Client: What surface does this nanobody cover on its target, a Dabb family protein from an Actinomycetota bacterium?

Consultant: It lies over a stretch near the C-terminus, where a helix runs through a short loop into a strand. All the structures and binding outcomes we discuss come from computer prediction, not measurement.

Client: The target sequence is: MITHVVMMKLHDPADRVEAATRLRSMQGQIPELLSVEVLIDSLGRDGCFDLVLRSTHTDEHGLIGYLEHPVHQELLAWLRPRLADRAVVDAQ

The starting nanobody, numbered sequentially along its chain, is: QVQLVESGGGLVQAGGSLRLSCAASGSISNIQSMGWYRQAPGKQRELVAAITSGGTIIYADSVKGRFTLSRDNAKNTVYLQMNSLKPEDTAVYYCNVDSYRLYWGQGTQVTVSS

Structure prediction before any mutation:
Amino acid sequence: MITHVVMMKLHDPADRVEAATRLRSMQGQIPELLSVEVLIDSLGRDGCFDLVLRSTHTDEHGLIGYLEHPVHQELLAWLRPRLADRAVVDAQ
Amino acid sequence: QVQLVESGGGLVQAGGSLRLSCAASGSISNIQSMGWYRQAPGKQRELVAAITSGGTIIYADSVKGRFTLSRDNAKNTVYLQMNSLKPEDTAVYYCNVDSYRLYWGQGTQVTVSS
């Protein structure tokens, strides 16, 4: 099982609630996405990112299938222009 | 460190054409997407065209049939051929590379006069 962790920094932090809502909505729409959790930064300390996604996948093939899935790609069409930065960890 | 160098913007009359290029320098692995976004004054940055690692090209509806995205993998360069330009296409055009990290170019101005 692969755990996929993504920290996201937005150009405008006011978008974080809508971003979290859209990210959570992928649950149940992508077979390769076993689970998804999204946390929004609460403290606003300097240097912090705005939200984090944690997802799970059967294996690397499953992770790639999620990344390439049309539902994920459509979400990225909305999200990517709003992202200033992103950092990723993939762990087994 | 990855740097994106954009070129090809400028002023053009309606109906004209421009070709944008974006060259990525430095080491990039695991590219998920490369492409172009644009932002007009007072509007959100929006997708124009992007190519995924699987070779799928996605266009915004407003540019389909007029713009063509292509990629030269040997040079890590993407091109946007913009034909039949309209005043509504006026914006700053940004190159984007998505590879676990997110990279944005500095932007190139495209102005389409009526």

How do they meet?

Consultant: In the binder's CDR3, Asp98 forms salt bridges with target Arg80 and Arg86, Arg101 pairs with target Asp85, and Leu102 rests on target Leu83. Framework residues Tyr37, Arg45 and Trp104 gather around target Pro81.

Client: The start is our working design. What does Q32N+D98L do in round one?

Consultant: It brings a large predicted loss, with no reliable placement on the target. Binder Gln32 in CDR1 only grazes target Leu67, whereas Asp98 pairs with two target arginines. Leucine cannot balance their charge, which is the likelier problem, though the mutations come together.

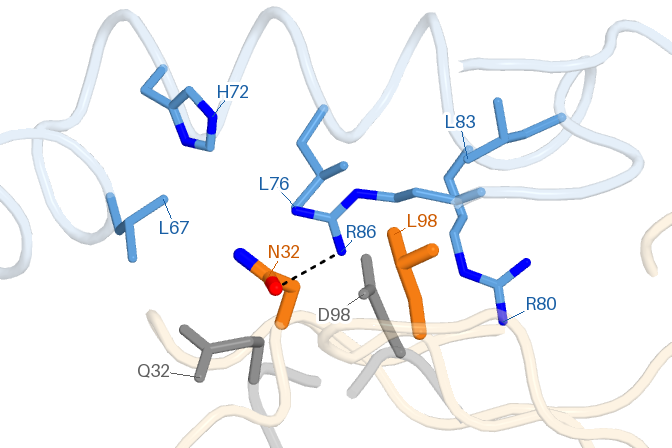
Q32N+D98L near target Leu67, Arg80 and Arg86, with old side chains gray, new ones orange and target residues blue. These views use one predicted model apiece and draw its polar contacts as dashes; the text follows the consensus of the predictions, so the two can differ.

Client: What about S33Y+R101I?

Consultant: The prediction is essentially unchanged, so the start stays. In CDR1, Tyr33 lies against target Arg80, which serine only brushes. Ile101 gives up the Asp85 salt bridge and the hydrogen bond to Arg86's backbone. Binder Tyr37 and Thr52 pick up hydrogen bonds to target Ala77 and Glu68, perhaps compensating.

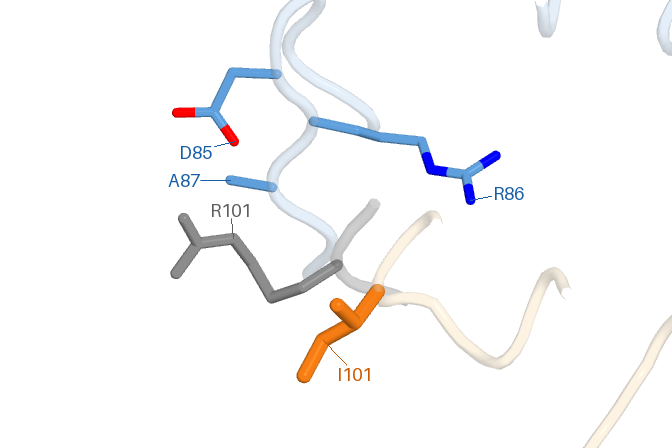
R101I beside target Asp85, Arg86 and Ala87.

Client: And S99G+R101F?

Consultant: A large predicted loss, leaving the binding position uncertain. Binder Ser99 hardly reaches target Arg86, and phenylalanine cannot replace Arg101's salt bridge. Isoleucine lacks that bridge too, so the aromatic bulk or a glycine-loosened CDR3 may be responsible.

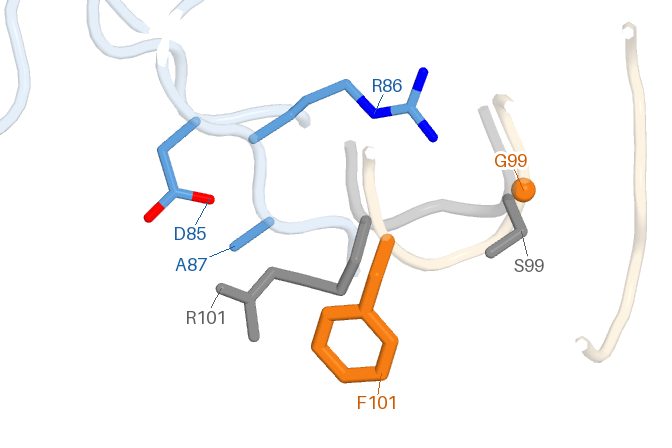
S99G+R101F near target Asp85, Arg86 and Ala87.

Client: How does S33D+I58L fare?

Consultant: This is a predicted gain and becomes the working design. Binder position 33 still only skims target Arg80, as position 58 in CDR2 does Gln73. The new contacts are in CDR3: Asn96 hydrogen-bonds to Arg80, while Leu102 leans on Arg80 and makes a backbone hydrogen bond to Asp85. An acid near Arg80 is plausibly helpful, but neither mutation can take the credit alone.

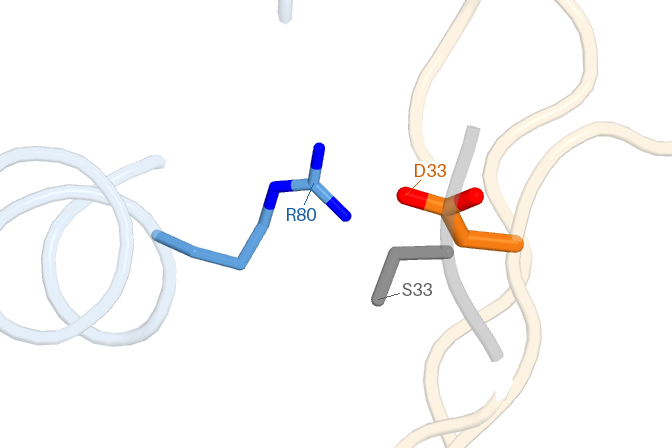
S33D beside target Arg80.

Client: What happens with D98E+L102P?

Consultant: The predicted loss is large, and no dependable complex emerges. Glutamate keeps binder Asp98's charge but holds it farther out. Leu102 nestles against target Arg80, Leu83, Asp85 and Arg86, and proline both reshapes that contact and removes the backbone NH. Either could disrupt the fit.

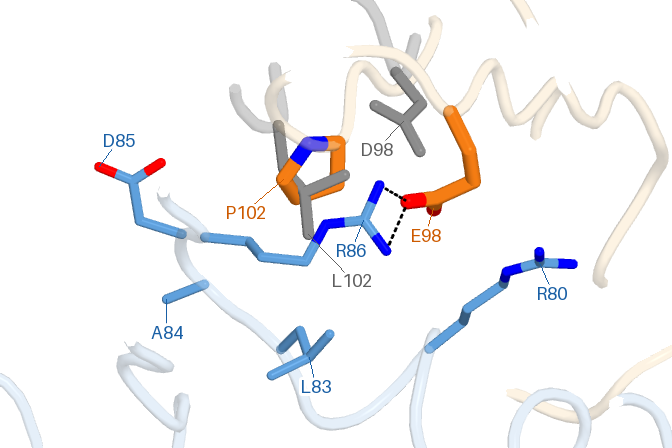
D98E+L102P among target Arg80, Leu83, Asp85 and Arg86.

Client: Next is R101W+L102K.

Consultant: That gives a large predicted loss, without a credible docking. Binder Arg101 pairs with target Asp85 and rests on Ala87, and tryptophan cannot supply its charge. Lys102 would bring a positive charge close to target Arg80 and Arg86, probably a poor exchange for leucine.

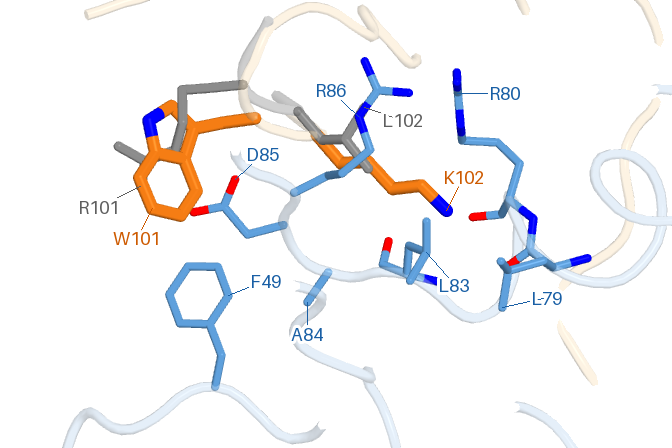
R101W+L102K laid onto the earlier design's pose, near target Arg80, Leu83, Asp85 and Arg86.

Client: Suppose the bulk moves along by one, with R101G+L102W?

Consultant: Again the predicted loss is large, and the binder's position is unresolved. Glycine removes the side chain that reaches target Asp85, while tryptophan may be too big for leucine's place beside target Leu83. The two effects cannot be separated.

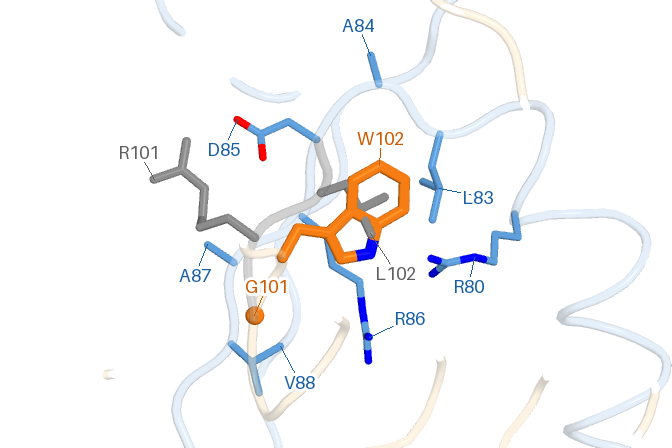
R101G+L102W along the target from Leu83 to Val88.

Client: What of R101K+L102A?

Consultant: It too is a large predicted loss, with no settled binding arrangement. Lysine preserves the positive charge facing target Asp85, but alanine strips away most of binder Leu102's hydrophobic surface. I suspect the alanine, though this pair does not prove it.

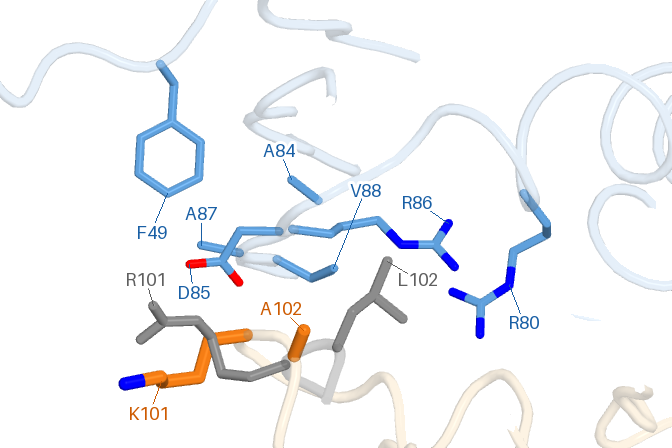
R101K+L102A near target Arg80, Asp85, Arg86 and Ala87.

Client: And L102Y by itself?

Consultant: That one mutation produces a large predicted loss and no trustworthy placement. Binder Arg101 is intact, so position 102 matters in its own right. A long, flat ring probably cannot fit where branched leucine sits among target Arg80, Leu83 and Arg86.

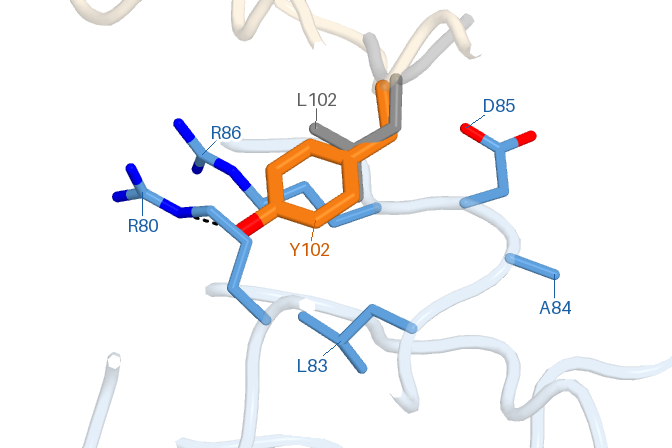
L102Y among target Arg80, Leu83, Asp85 and Arg86.

Client: What does L58Y do in CDR2?

Consultant: It yields a predicted loss, though a less severe one. Binder Leu58's faint touch on target Gln73 disappears. So do the Asn96 and Leu102 contacts with target Arg80 and the backbone bond to Asp85, all gained with S33D+I58L. This peripheral position may therefore influence how CDR3 is seated.

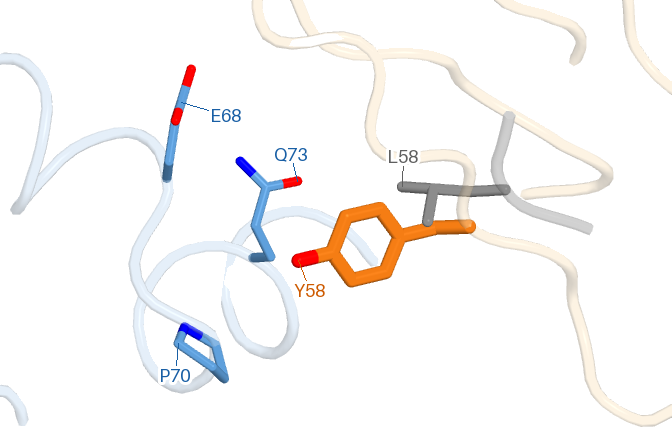
L58Y near target Glu68, Pro70 and Gln73.

Client: And nearby, T56R?

Consultant: The prediction holds level, and we keep the working design. Neither threonine nor arginine at this binder position makes a lasting target contact, so the added charge apparently has nothing to act on.

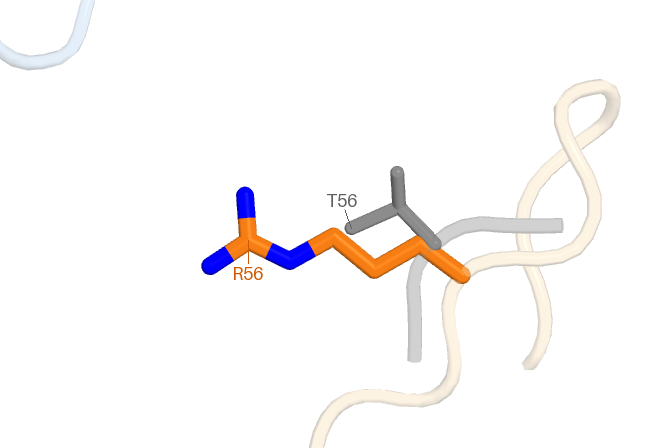
T56R, with no target residue close enough to draw.

Client: How about Q32M+D33R in CDR1?

Consultant: The pair earns a predicted gain and is carried forward. Binder Met32 lightly touches target Arg86, where glutamine has no stable contact. Arg33 lies against target Arg80 despite their like charges; arginines can stack, which may offset the repulsion. Binder Ser99 gains a backbone hydrogen bond to Arg86 and Leu102 reaches Ala84, while Tyr37, Asn96 and Leu102 lose contacts with Arg80. Which mutation helps is unclear, but position 33 evidently need not be acidic.

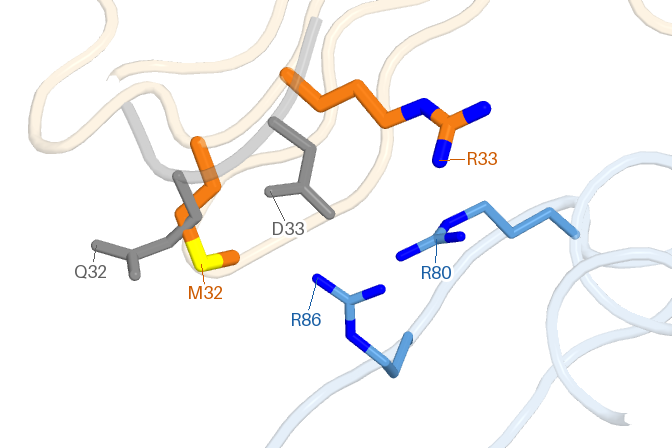
Q32M+D33R beside target Arg80 and Arg86.

Client: From there, what does R33T+L102T give?

Consultant: A large predicted loss, with the binder shifted. Thr33 still meets target Arg80. Thr102 also meets Arg80 and hydrogen-bonds to Arg86, but abandons leucine's hold on Leu83, Ala84 and Asp85. Binder Arg45 loses target His11 as well. The new polar contact seems a poor substitute for leucine's fit.

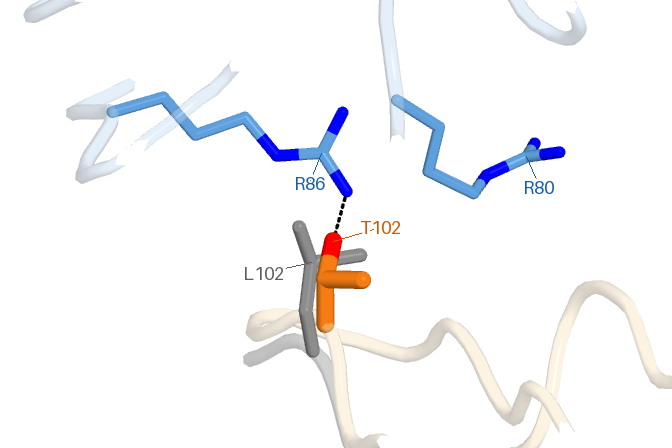
L102T near target Arg80 and Arg86, with the old binder laid onto the new pose.

Client: And two tryptophans, R33W+D98W?

Consultant: No convincing complex forms, and the predicted loss is large. Binder Trp98 cannot make aspartate's salt bridges to target Arg80 and Arg86, and a second big ring at 33 may crowd the same area. Tyrosine is tolerated at 33 in round two, so I suspect position 98 more.

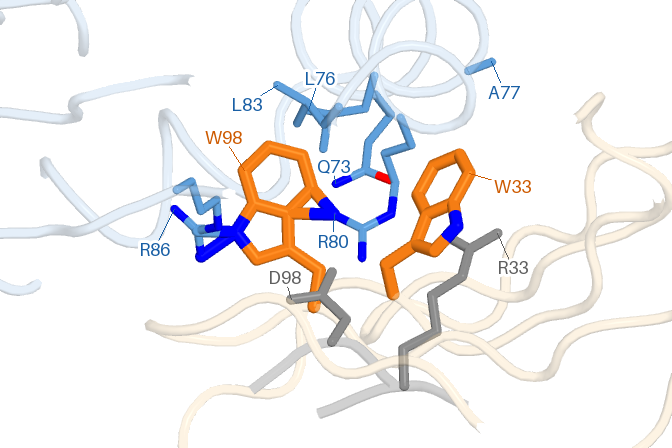
R33W+D98W near target Leu76, Arg80, Leu83 and Arg86.

Client: Could L102D pair with those target arginines?

Consultant: The result is a large predicted loss, with no clear docking position. Aspartate is close to leucine in size, but it puts a charge against target Leu83 and Ala84 and near acidic Asp85. This binder position appears to need hydrophobic character as well as shape.

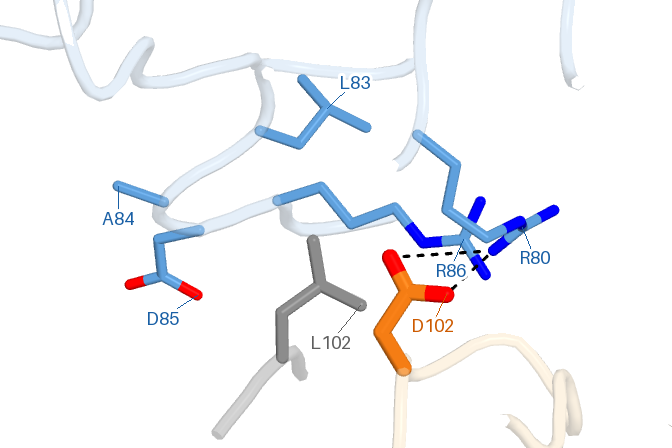
L102D among target Arg80, Leu83, Ala84, Asp85 and Arg86.

Client: What about R33V+R101K?

Consultant: There is no appreciable predicted change, so the working design stands, although the binder shifts. Val33 keeps contact with target Arg80 without the like charge, while Lys101 lets go of Asp85 and Ala87. Binder Tyr37 and Leu47 settle against target Ala77 as Arg45 leaves His11. Lysine's tolerance here strengthens the suspicion against alanine in R101K+L102A.

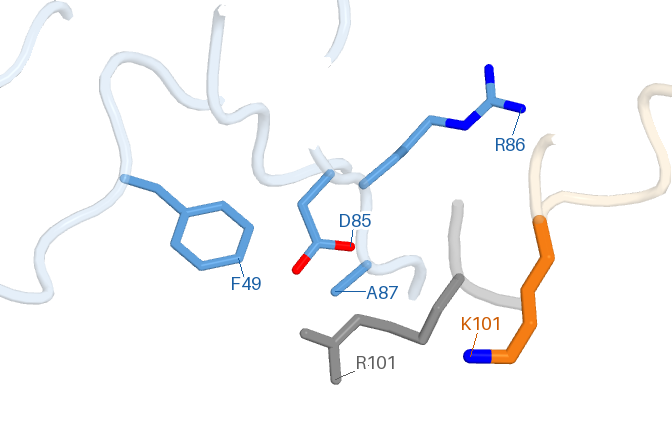
R101K near target Asp85, Arg86 and Ala87.

Client: And S99N in CDR3?

Consultant: It delivers a predicted gain, and we adopt it. Binder Ser99's backbone hydrogen bond to target Arg86 goes, and Asn99 makes no persistent contact. The contacts do not explain the improvement; an effect on the loop's shape is only a guess.

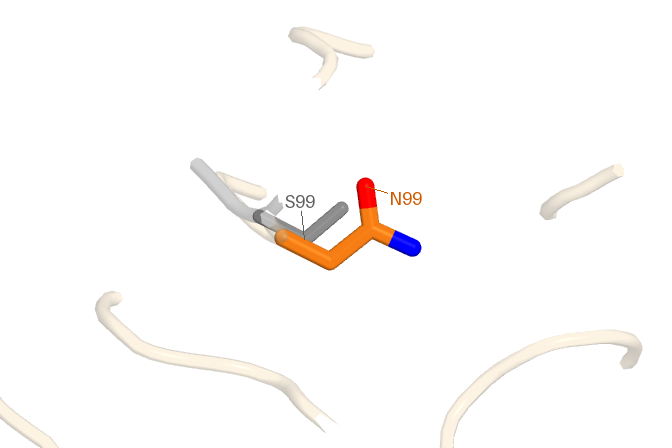
S99N, with no target residue near enough to show.

Client: Which design is best overall?

Consultant: The one carrying Q32M+S33R+I58L+S99N. It shows a large predicted gain over the start, with moderate confidence in the modelled interface. Its sequence is: QVQLVESGGGLVQAGGSLRLSCAASGSISNIMRMGWYRQAPGKQRELVAAITSGGTILYADSVKGRFTLSRDNAKNTVYLQMNSLKPEDTAVYYCNVDNYRLYWGQGTQVTVSS

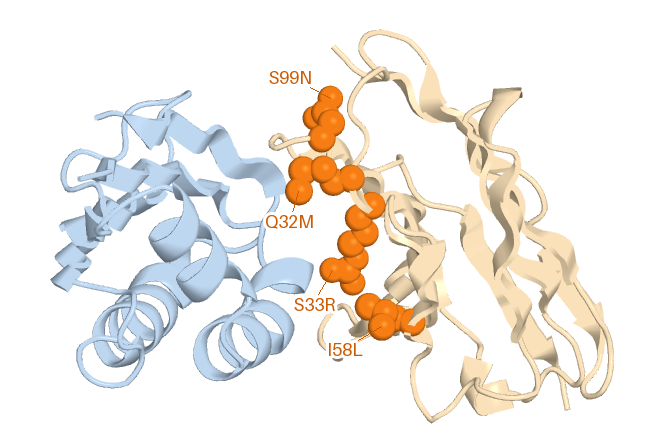
The whole final complex, with the target pale blue, the binder pale orange and side chains that differ from the start as orange spheres.

Client: So what does this target want from a binder?

Consultant: The predictions favor a CDR3 that fits the target from Arg80 to Ala87. The firmest preference is leucine at binder position 102, lying against target Leu83, Asp85 and Arg86 with a backbone bond to Asp85. Aspartate at 98, bridging Arg80 and Arg86, also looks important, though it is never mutated alone. Binder Tyr37, Arg45 and Trp104 complete the interface around target His11, Pro81 and Ala84, but their alternatives are untested.

Binder Arg101 suits target Asp85, yet isoleucine or lysine is tolerated alongside a mutation at 33. Position 33 itself accepts varied side chains next to target Arg80. Asparagine is favored over serine at 99, and leucine over tyrosine at 58. Avoid removing the acid at 98, and above all avoid aromatic, charged, small or proline replacements at 102, since every variant that changes that leucine shows a large predicted loss.